Edits to a helical minibinder against an Acidobacteriota outer membrane beta-barrel domain-containing protein

Target sequence: MAIRPVFPILRQAAALLFLFSCTVLNAQKKFPIGAEVWGGYSYLRFEAVKLGFSDQLNLNGWNGGASLPNLYEGLGLAVDISGHYASEMEEYNFLIGPQYSYKLMGMRLYGHGLFGKARDRLRQPGTTNLEPSDLHKAAALGGGVDVPIGDRFSFRAIQADYVFTNAFGSTQHSLRFSTGLIVRFGKR

Starting binder sequence: DEEKKKRKKRKLQLMLKVIRVAMQMFFMGDDGDDGDEEFIKLAIELAKLLIELVEVQADDDDDDD

Folding the sequences together gives this model.
């Protein structure tokens, strides 16, 4: 009996989001400002004891997204996607929400409240099978610091998030830390 | 000017629609394959709204020149 692939809908949704991102990038030649795409490394300390583990789990992975950071006086929107991995589990998040940005001394400080869905795959004790969850609620509250590198790039020095997920009938409160590179399109 | 005020109002309206769709995605039920299809429908609607926001933002920048 073949085991069904984990996260088929999240994979399809990620493909659609990648196609949307490509469309936005192709429109960049005429897009005057304010759009950003970013990606990098991410670390998640997941509250695994809520799922019956003996300790929290450290997951490593990637985080990326797109934003329109200044739609109205520092207020904008961000899309944030991530995948995090350990031998015991995998977690994928798709989040979107408002972001507020503020320039301070040549750096950009930002805060965001994001919400959406996540899907987890858990390895059953004593087996090699990863059992996927259904899509469940996810949210993140956090922010970070971006350091400009020239006109087109910024270094996301640190993004820190308090992450809520509702996997397998319980609520997990986790910490996420990310770092990476931002590509900016349009006017500075 | 009246044109700038109209575009600002349009941007705010679109941002609220994006939040509404995001809330729909957050609160939608988890029905296995049916839930996955609904998630994709909402993601497509979200992409359309974001494209409209990009267009309005581009128009706003043209006026600054």
């Amino acid at each position: 009996m073949a085991i069904r692939p984990v996260f088929p809908i999240l994979r399809q949704a990620a493909a659609l989001l990648f196609l949307f991102s490509c469309t936005v990038l192709n429109a960049q030649k005429k897009f005057p400002i304010g759009a950003e795409v970013w990606g990098g490394y991410s670390y998640l300390r997941f509250e695994a004891v809520k799922l019956g583990f003996s300790d929290q789990l450290n997951l490593n992975g990637w985080n990326g997204g797109a934003s329109l950071p200044n739609l109205y006086e520092g207020l904008g929107l961000a899309v944030d996607i991530s995948g995090h991995y350990a031998s015991e589990m995998e977690e994928y998040n798709f989040l979107i929400g408002p972001q507020y940005s503020y320039k301070l001394m040549g750096m950009r400080l930002y805060g965001h409240g994001l919400f959406g869905k996540a899907r987890d795959r858990l390895r059953q004790p004593g087996t090699t099978n990863l059992e996927p969850s259904d899509l469940h609620k996810a949210a993140a509250l956090g922010g970070g610091v971006d350091v400009p590198i020239g006109d087109r790039f910024s270094f996301r020095a640190i993004q820190a998030d308090y992450v809520f997920t509702n996997a397998f009938g319980s609520t997990q409160h986790s910490l996420r830390f990310s770092t990476g590179l931002i590509v900016r399109f349009g006017k500075r | 000017d009246e044109e700038k005020k109209k575009r600002k109002k349009r941007k705010l309206q679109l941002m609220l629609k994006v939040i509404r769709v995001a809330m729909q995605m957050f609160f939608m039920g988890d029905d296995g394959d049916d839930g996955d299809e609904e998630f994709i429908k909402l993601a497509i609607e979200l992409a359309k709204l974001l494209i409209e926001l990009v267009e309005v933002q581009a128009d706003d920048d043209d006026d600054d020149d």

The target is an outer membrane beta-barrel domain-containing protein from an Acidobacteriota bacterium. The site spans strands bearing the hydrophobic residues L68, L77, V79, F94, I96, P98 and F115, with I33, L71 and Y72 in loops, and includes the charged residues K117, R119, D134 and K137. The binder has 65 residues, arranged as two helices joined by a loop. All structures and effects on binding described here are computed predictions, not measurements. Each trial edits the parent sequence, meaning the best binder up to that point.

Trial 1 applies M15V+A47E, one edit in each helix. The starting binder has no reliable placement on the target, so none of its residues has assignable contacts. Predicted affinity is lower. The variant is not reliably placed either, leaving the effects of the shorter side chain and added charge unresolved.

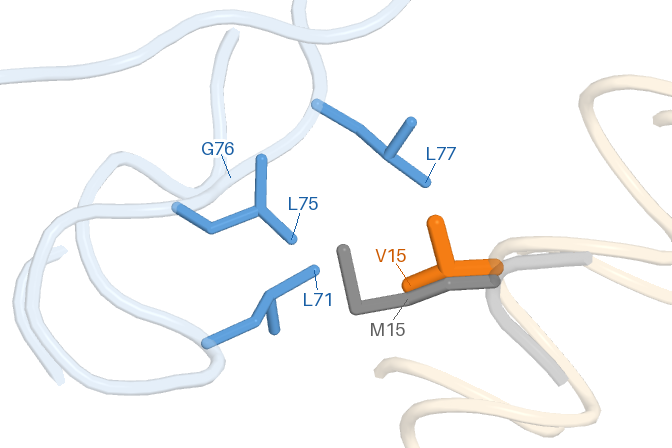
Binder edit M15V with target L71, L75, G76 and L77, showing the old side chain in gray, the new one in orange and target residues in blue. These views use one predicted model apiece and draw its polar contacts as dashes; some don't hold up in repeat predictions, and the text doesn't count them.

Trial 2, V18R+M25Q, replaces two hydrophobic residues of helix 1 with a charged and a polar one. The pair is predicted to weaken binding. Loss of nonpolar surface may contribute, but there is no dependable interface to confirm this.

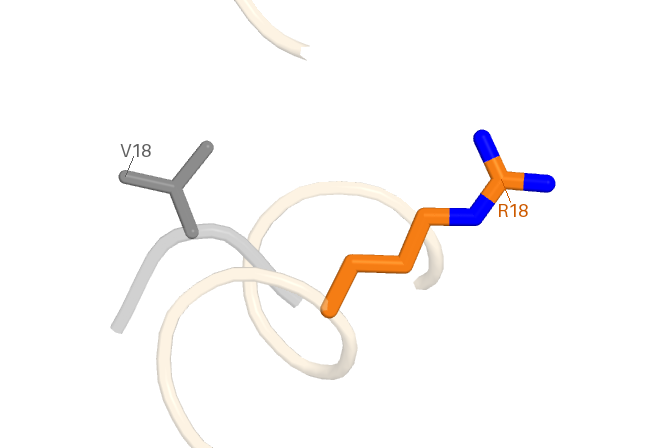
Binder edit V18R, with the old binder laid onto the new pose and no target residue close enough to draw.

Trial 3 combines A22E+L50I+V54L, adding an acid to helix 1 and reshaping two aliphatic side chains in helix 2. Predicted affinity falls below that of the parent sequence. The binding mode remains uncertain, and no single edit can be blamed.

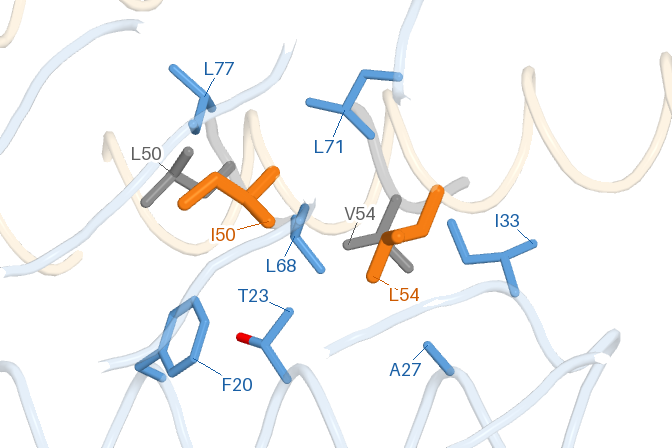
Binder edits V54L and L50I with target residues including I33, L68, L71 and L77.

Trial 4, F26D+D36Y+V54M, trades a ring for an acid in helix 1, does the reverse in helix 2 and lengthens residue 54. It is predicted to weaken binding, again without a settled pose to show why.

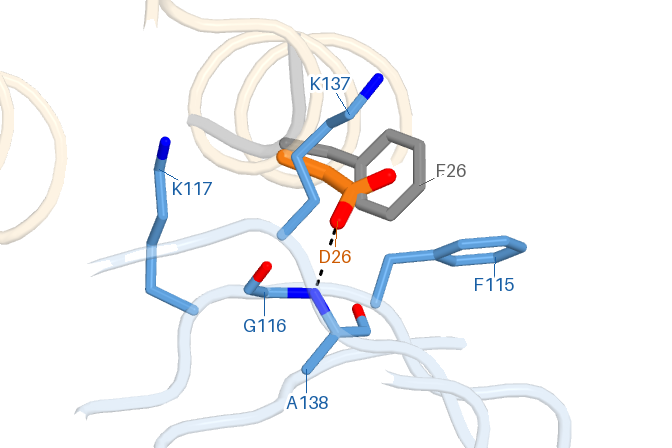
Binder edit F26D with target F115, G116, K117, K137 and A138.

Trial 5 makes the single edit F27E at the end of helix 1. Predicted affinity is lower with glutamate. Phenylalanine is thus preferred in this background, although no trustworthy contacts explain the preference.

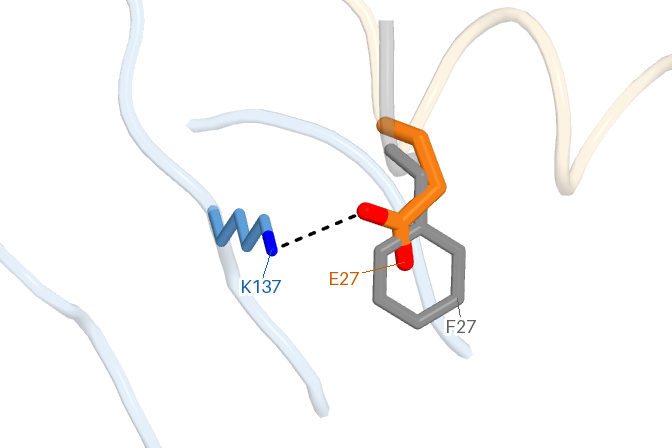
Binder edit F27E with target K137.

Trial 6, K11F+A47W+A58V, adds hydrophobic bulk to both helices. The combination is predicted to weaken binding. Placement stays ambiguous, suggesting that extra nonpolar surface is not sufficient by itself.

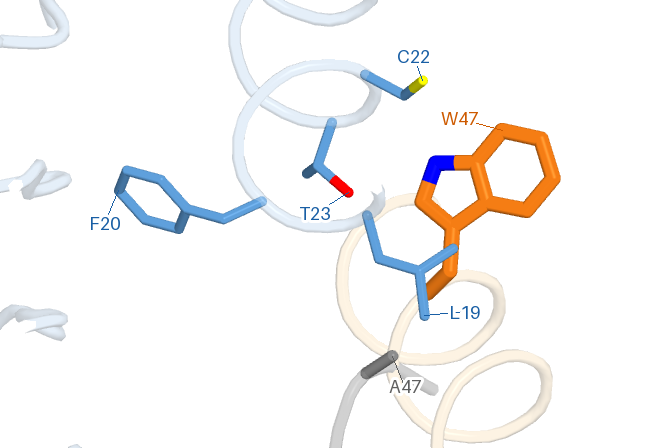
Binder edit A47W with target L19, F20, C22 and T23.

Trial 7 introduces M15E+A22M+L46V, putting a charge and a longer side chain in helix 1 and a shorter one in helix 2. Predicted affinity is lower, with no defined interface to interpret. The starting binder remains the parent sequence.

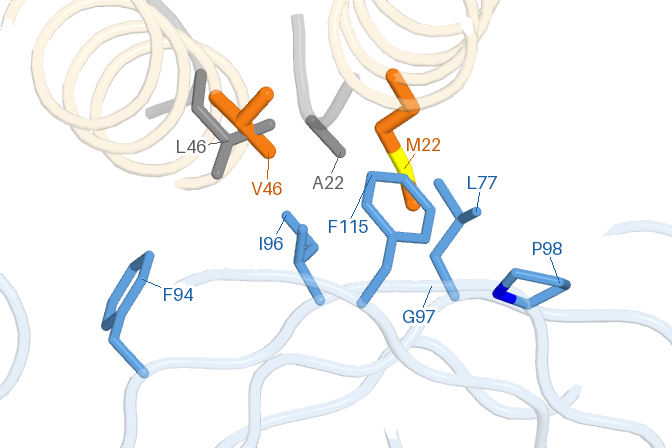
Binder edits A22M and L46V with target residues including L77, F94, I96 and F115.

Trial 8, M23F+A43V, replaces a flexible methionine in helix 1 with an aromatic residue and modestly enlarges an alanine in helix 2. Predicted affinity is much higher, and both edits are carried forward. The binder now adopts a well-defined pose, with F23 against target F115 and V43 against target F94. Giving each helix a hydrophobic contact with an aromatic strand residue may fix the binder's orientation, though the two contributions cannot be separated.

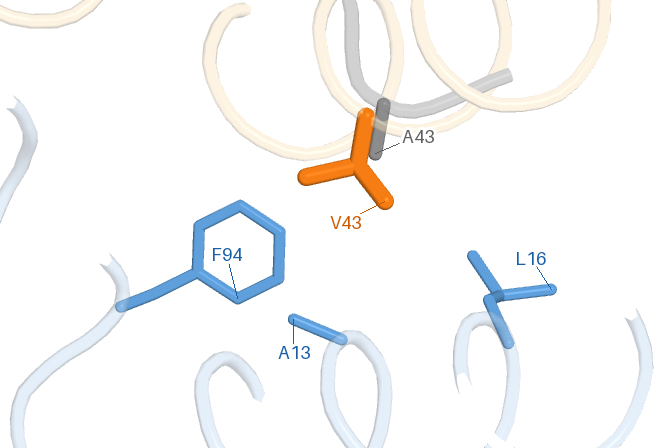
Binder edit A43V with target A13, L16 and F94.

Trial 9 tests L50I in helix 2, where the leucine only grazes target L77 and V79. The edit is predicted to weaken binding. Isoleucine makes marginal contact with target L68, V79 and I96, while binder I19 on the other helix loses its packing against target G97 and P98. Branching closer to the backbone may shift how the helix pair rests on the strands.

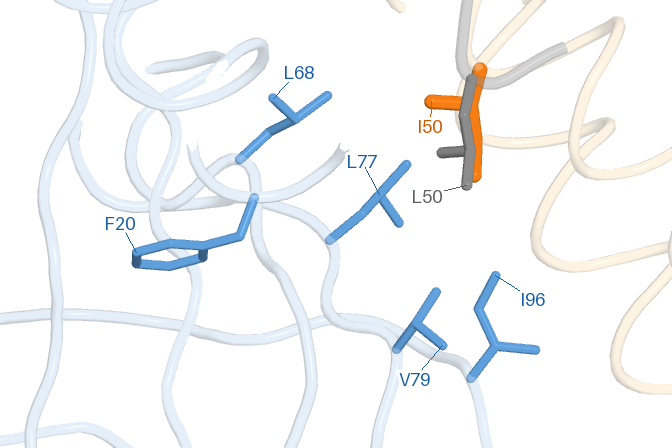
Binder edit L50I with target F20, L68, L77, V79 and I96.

Trial 10 makes L53Y+V54S in helix 2. In the parent sequence, L53 lies against target L68 and L71, and V54 against target I33 and L68. Predicted affinity is much lower, and the binder loses its defined placement. This aliphatic patch plausibly accommodates a bulky phenol or a small polar serine poorly, but either edit could be responsible.

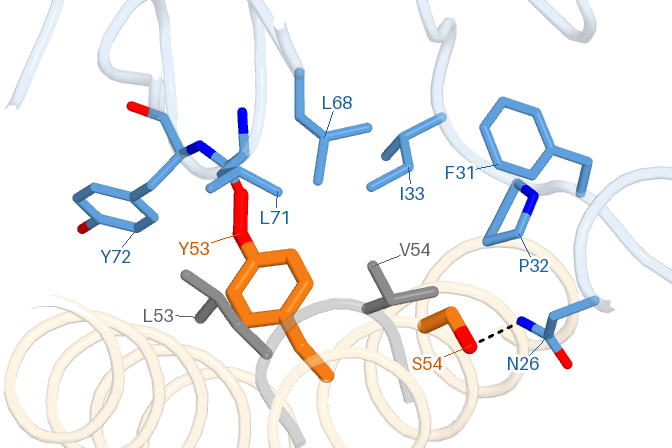
Binder edits L53Y and V54S with target residues including I33, L68, L71 and Y72.

Trial 11 applies D33W+F39L+D62F. Binder D33 in the loop and D62 in helix 2 have no persistent target partners, whereas F39 in helix 2 touches target F94, K117 and L135. The set is predicted to weaken binding greatly. L39 retains only target L135, while W33 reaches target R4 and F62 meets target F31. Contacts along helix 2 also rearrange: V54 and Q57 leave target I33, V54 meets target T23, A58 meets target F31, and D61 hydrogen-bonds to the backbone of target G34. Binder I19 loses target G97. The new contacts apparently fail to compensate for those given up.

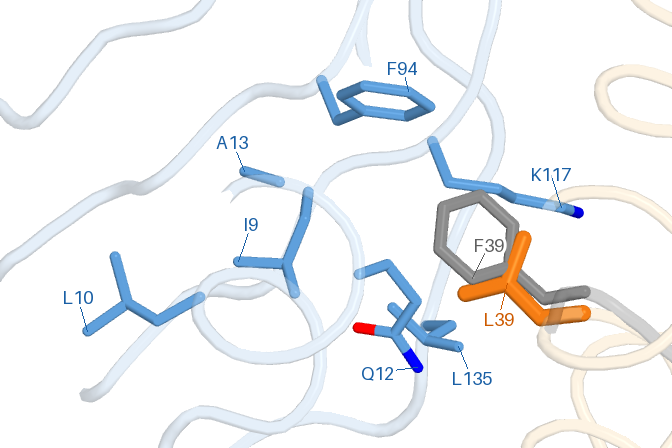
Binder edit F39L with target residues including F94, K117 and L135.

Trial 12 is F26L, near the end of helix 1. The phenylalanine rests against target F115, K137 and A138, and its backbone hydrogen-bonds to target K117. With leucine, predicted affinity is far lower and the pose becomes uncertain. Because leucine is also hydrophobic, the ring's size and flat face probably matter, allowing it to cover both an aromatic neighbor and the nonpolar stretch of a lysine.

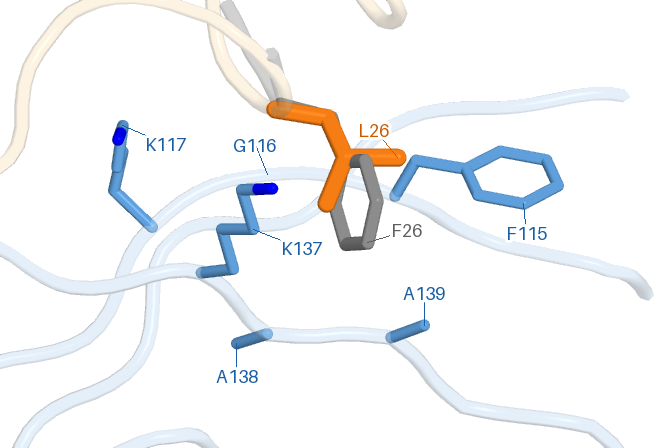
Binder edit F26L with target F115, G116, K117, K137, A138 and A139.

Trial 13 combines M25Q+D33G+D61E. M25 in helix 1 contacts target F94 and G116, loop residue D33 has no consistent partner, and D61 in helix 2 touches target K187. These edits are predicted to weaken binding sharply, and no reliable pose remains. A polar amide beside target F94 is a plausible cause, consistent with trial 2, but M25Q is not isolated in either trial, and glycine could also loosen the loop.

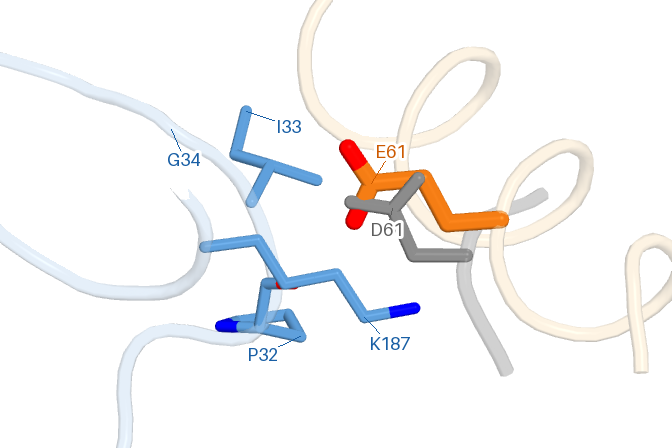
Binder edit D61E with target P32, I33, G34 and K187.

Trial 14 tests L53I, at the helix 2 leucine that contacts target L68 and L71. The edit is predicted to strengthen binding and joins the parent sequence. I53 keeps only target L71, but binder L12 gains target Y72 and F26 gains target A139, while I19 loses target G97. The benefit may therefore come from a small adjustment of the whole interface, since the edited residue acquires no new partner.

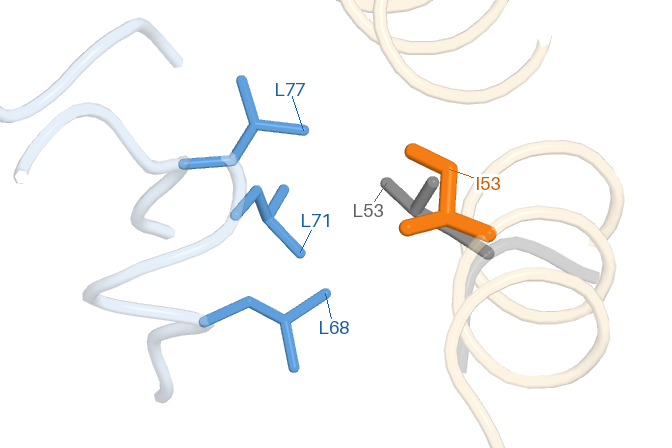
Binder edit L53I with target L68, L71 and L77.

Trial 15 introduces F27K+L46Y+V54H. F27 lightly brushes target K137, while in helix 2 L46 sits on target F94 and I96, and V54 on target I33. Predicted affinity is much lower, and the binder can no longer be placed with confidence. Polar groups at two hydrophobic contacts could be costly, as could a positive charge near target K137.

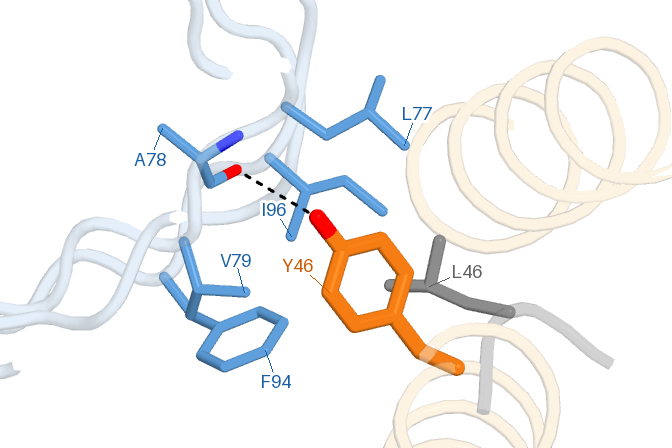
Binder edit L46Y with target L77, A78, V79, F94 and I96.

Trial 16 makes K8R+I19V+Q57M. In helix 1, K8 contacts target Y72 and I19 contacts target P98, while Q57 in helix 2 lies against target I33 and L71. Together the edits are predicted to weaken binding substantially, leaving no settled pose. Valine may be too short to reach the proline, but there are no new contacts to distinguish this from effects of the other edits.

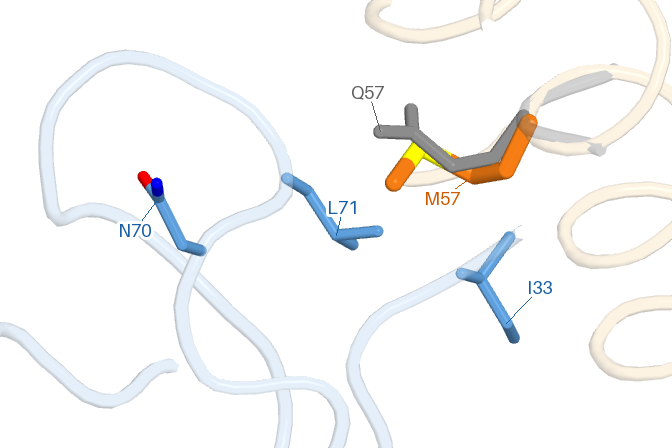
Binder edit Q57M with target I33, N70 and L71.

Trial 17, V43F, enlarges the helix 2 valine that rests on target F94. Predicted affinity is far lower. F43 still touches target F94, but binder M25 loses target G116. The ring may crowd a region already shared by binder M25, F39 and L46. Read alongside trial 8, this suggests room for valine but not for much more.

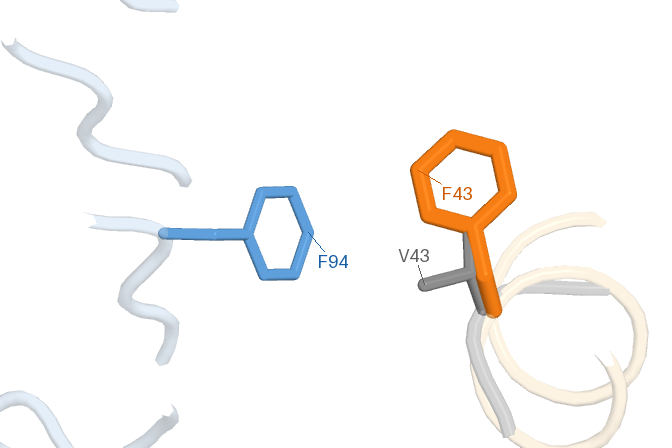
Binder edit V43F with target F94.

Trial 18 applies K8L+F23L+V54I, at residues that touch target Y72, F115 and I33, respectively. Predicted affinity is higher, and all three edits are kept. Each new side chain retains its partner, and I54 also reaches target L68. Isoleucine may fill the aliphatic patch more fully, and leucine may suit the tyrosine ring better than lysine does, but no edit can be credited alone. An aromatic residue at binder position 23 is evidently not required in this combination.

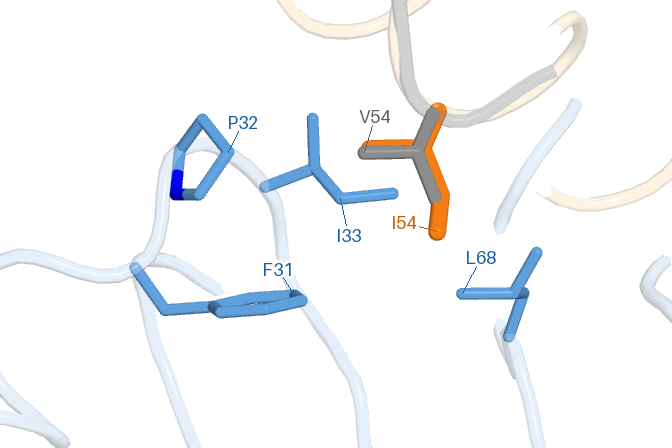
Binder edit V54I with target F31, P32, I33 and L68.

The best design overall is that of trial 18, which differs from the start by K8L+M23L+A43V+L53I+V54I. It has a confidently modelled interface and much higher predicted affinity than the starting binder.

Final binder sequence: DEEKKKRLKRKLQLMLKVIRVALQMFFMGDDGDDGDEEFIKLVIELAKLLIEIIEVQADDDDDDD

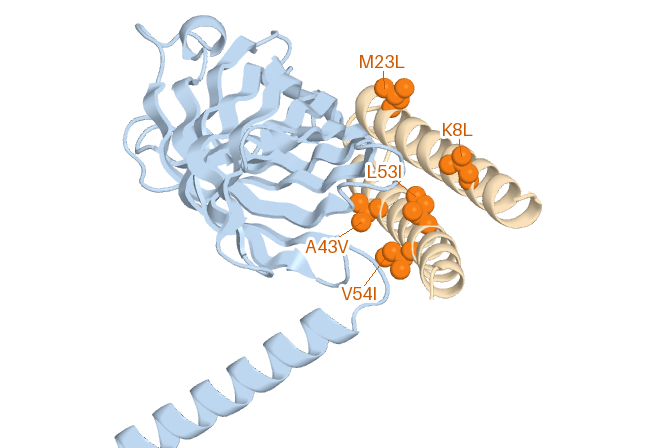
The whole final complex, with the target in pale blue, the binder in pale orange and side chains that differ from the start as orange spheres.

For this target, the predictions favor a closely fitted hydrophobic face built from both helices. On helix 1, M15, V18, I19 and A22 cover the region around target L77, I96 and P98, leucine or phenylalanine at position 23 meets target F115, and position 26 is best kept as phenylalanine. Target F94 is surrounded by binder M25, F39, L46 and a compact valine at 43. Around target I33, L68, L71 and Y72, the favored design places aliphatic residues at 8, 53 and 54 and retains Q57, with isoleucine at 53 supported by a single edit. Polar contacts complete the modelled interface: binder K11 hydrogen-bonds to the backbone of target L71, the binder backbone at 25, 26 and 28 bonds to target K117, and D36 forms a salt bridge with target R119. Binder D30 and D31 lie near target D134, a possible repulsion that remains untested.

The predictions argue most directly against leucine at binder position 26, phenylalanine at 43, isoleucine at 50 and, in the starting background, glutamate at 27. Combined edits suggest, less firmly, avoiding polar residues at 25, 46 and 54 and smaller ones at 19 and 39. Overall, they favor matching the size and shape of each nonpolar side chain to its patch of the barrel over simply adding hydrophobic bulk.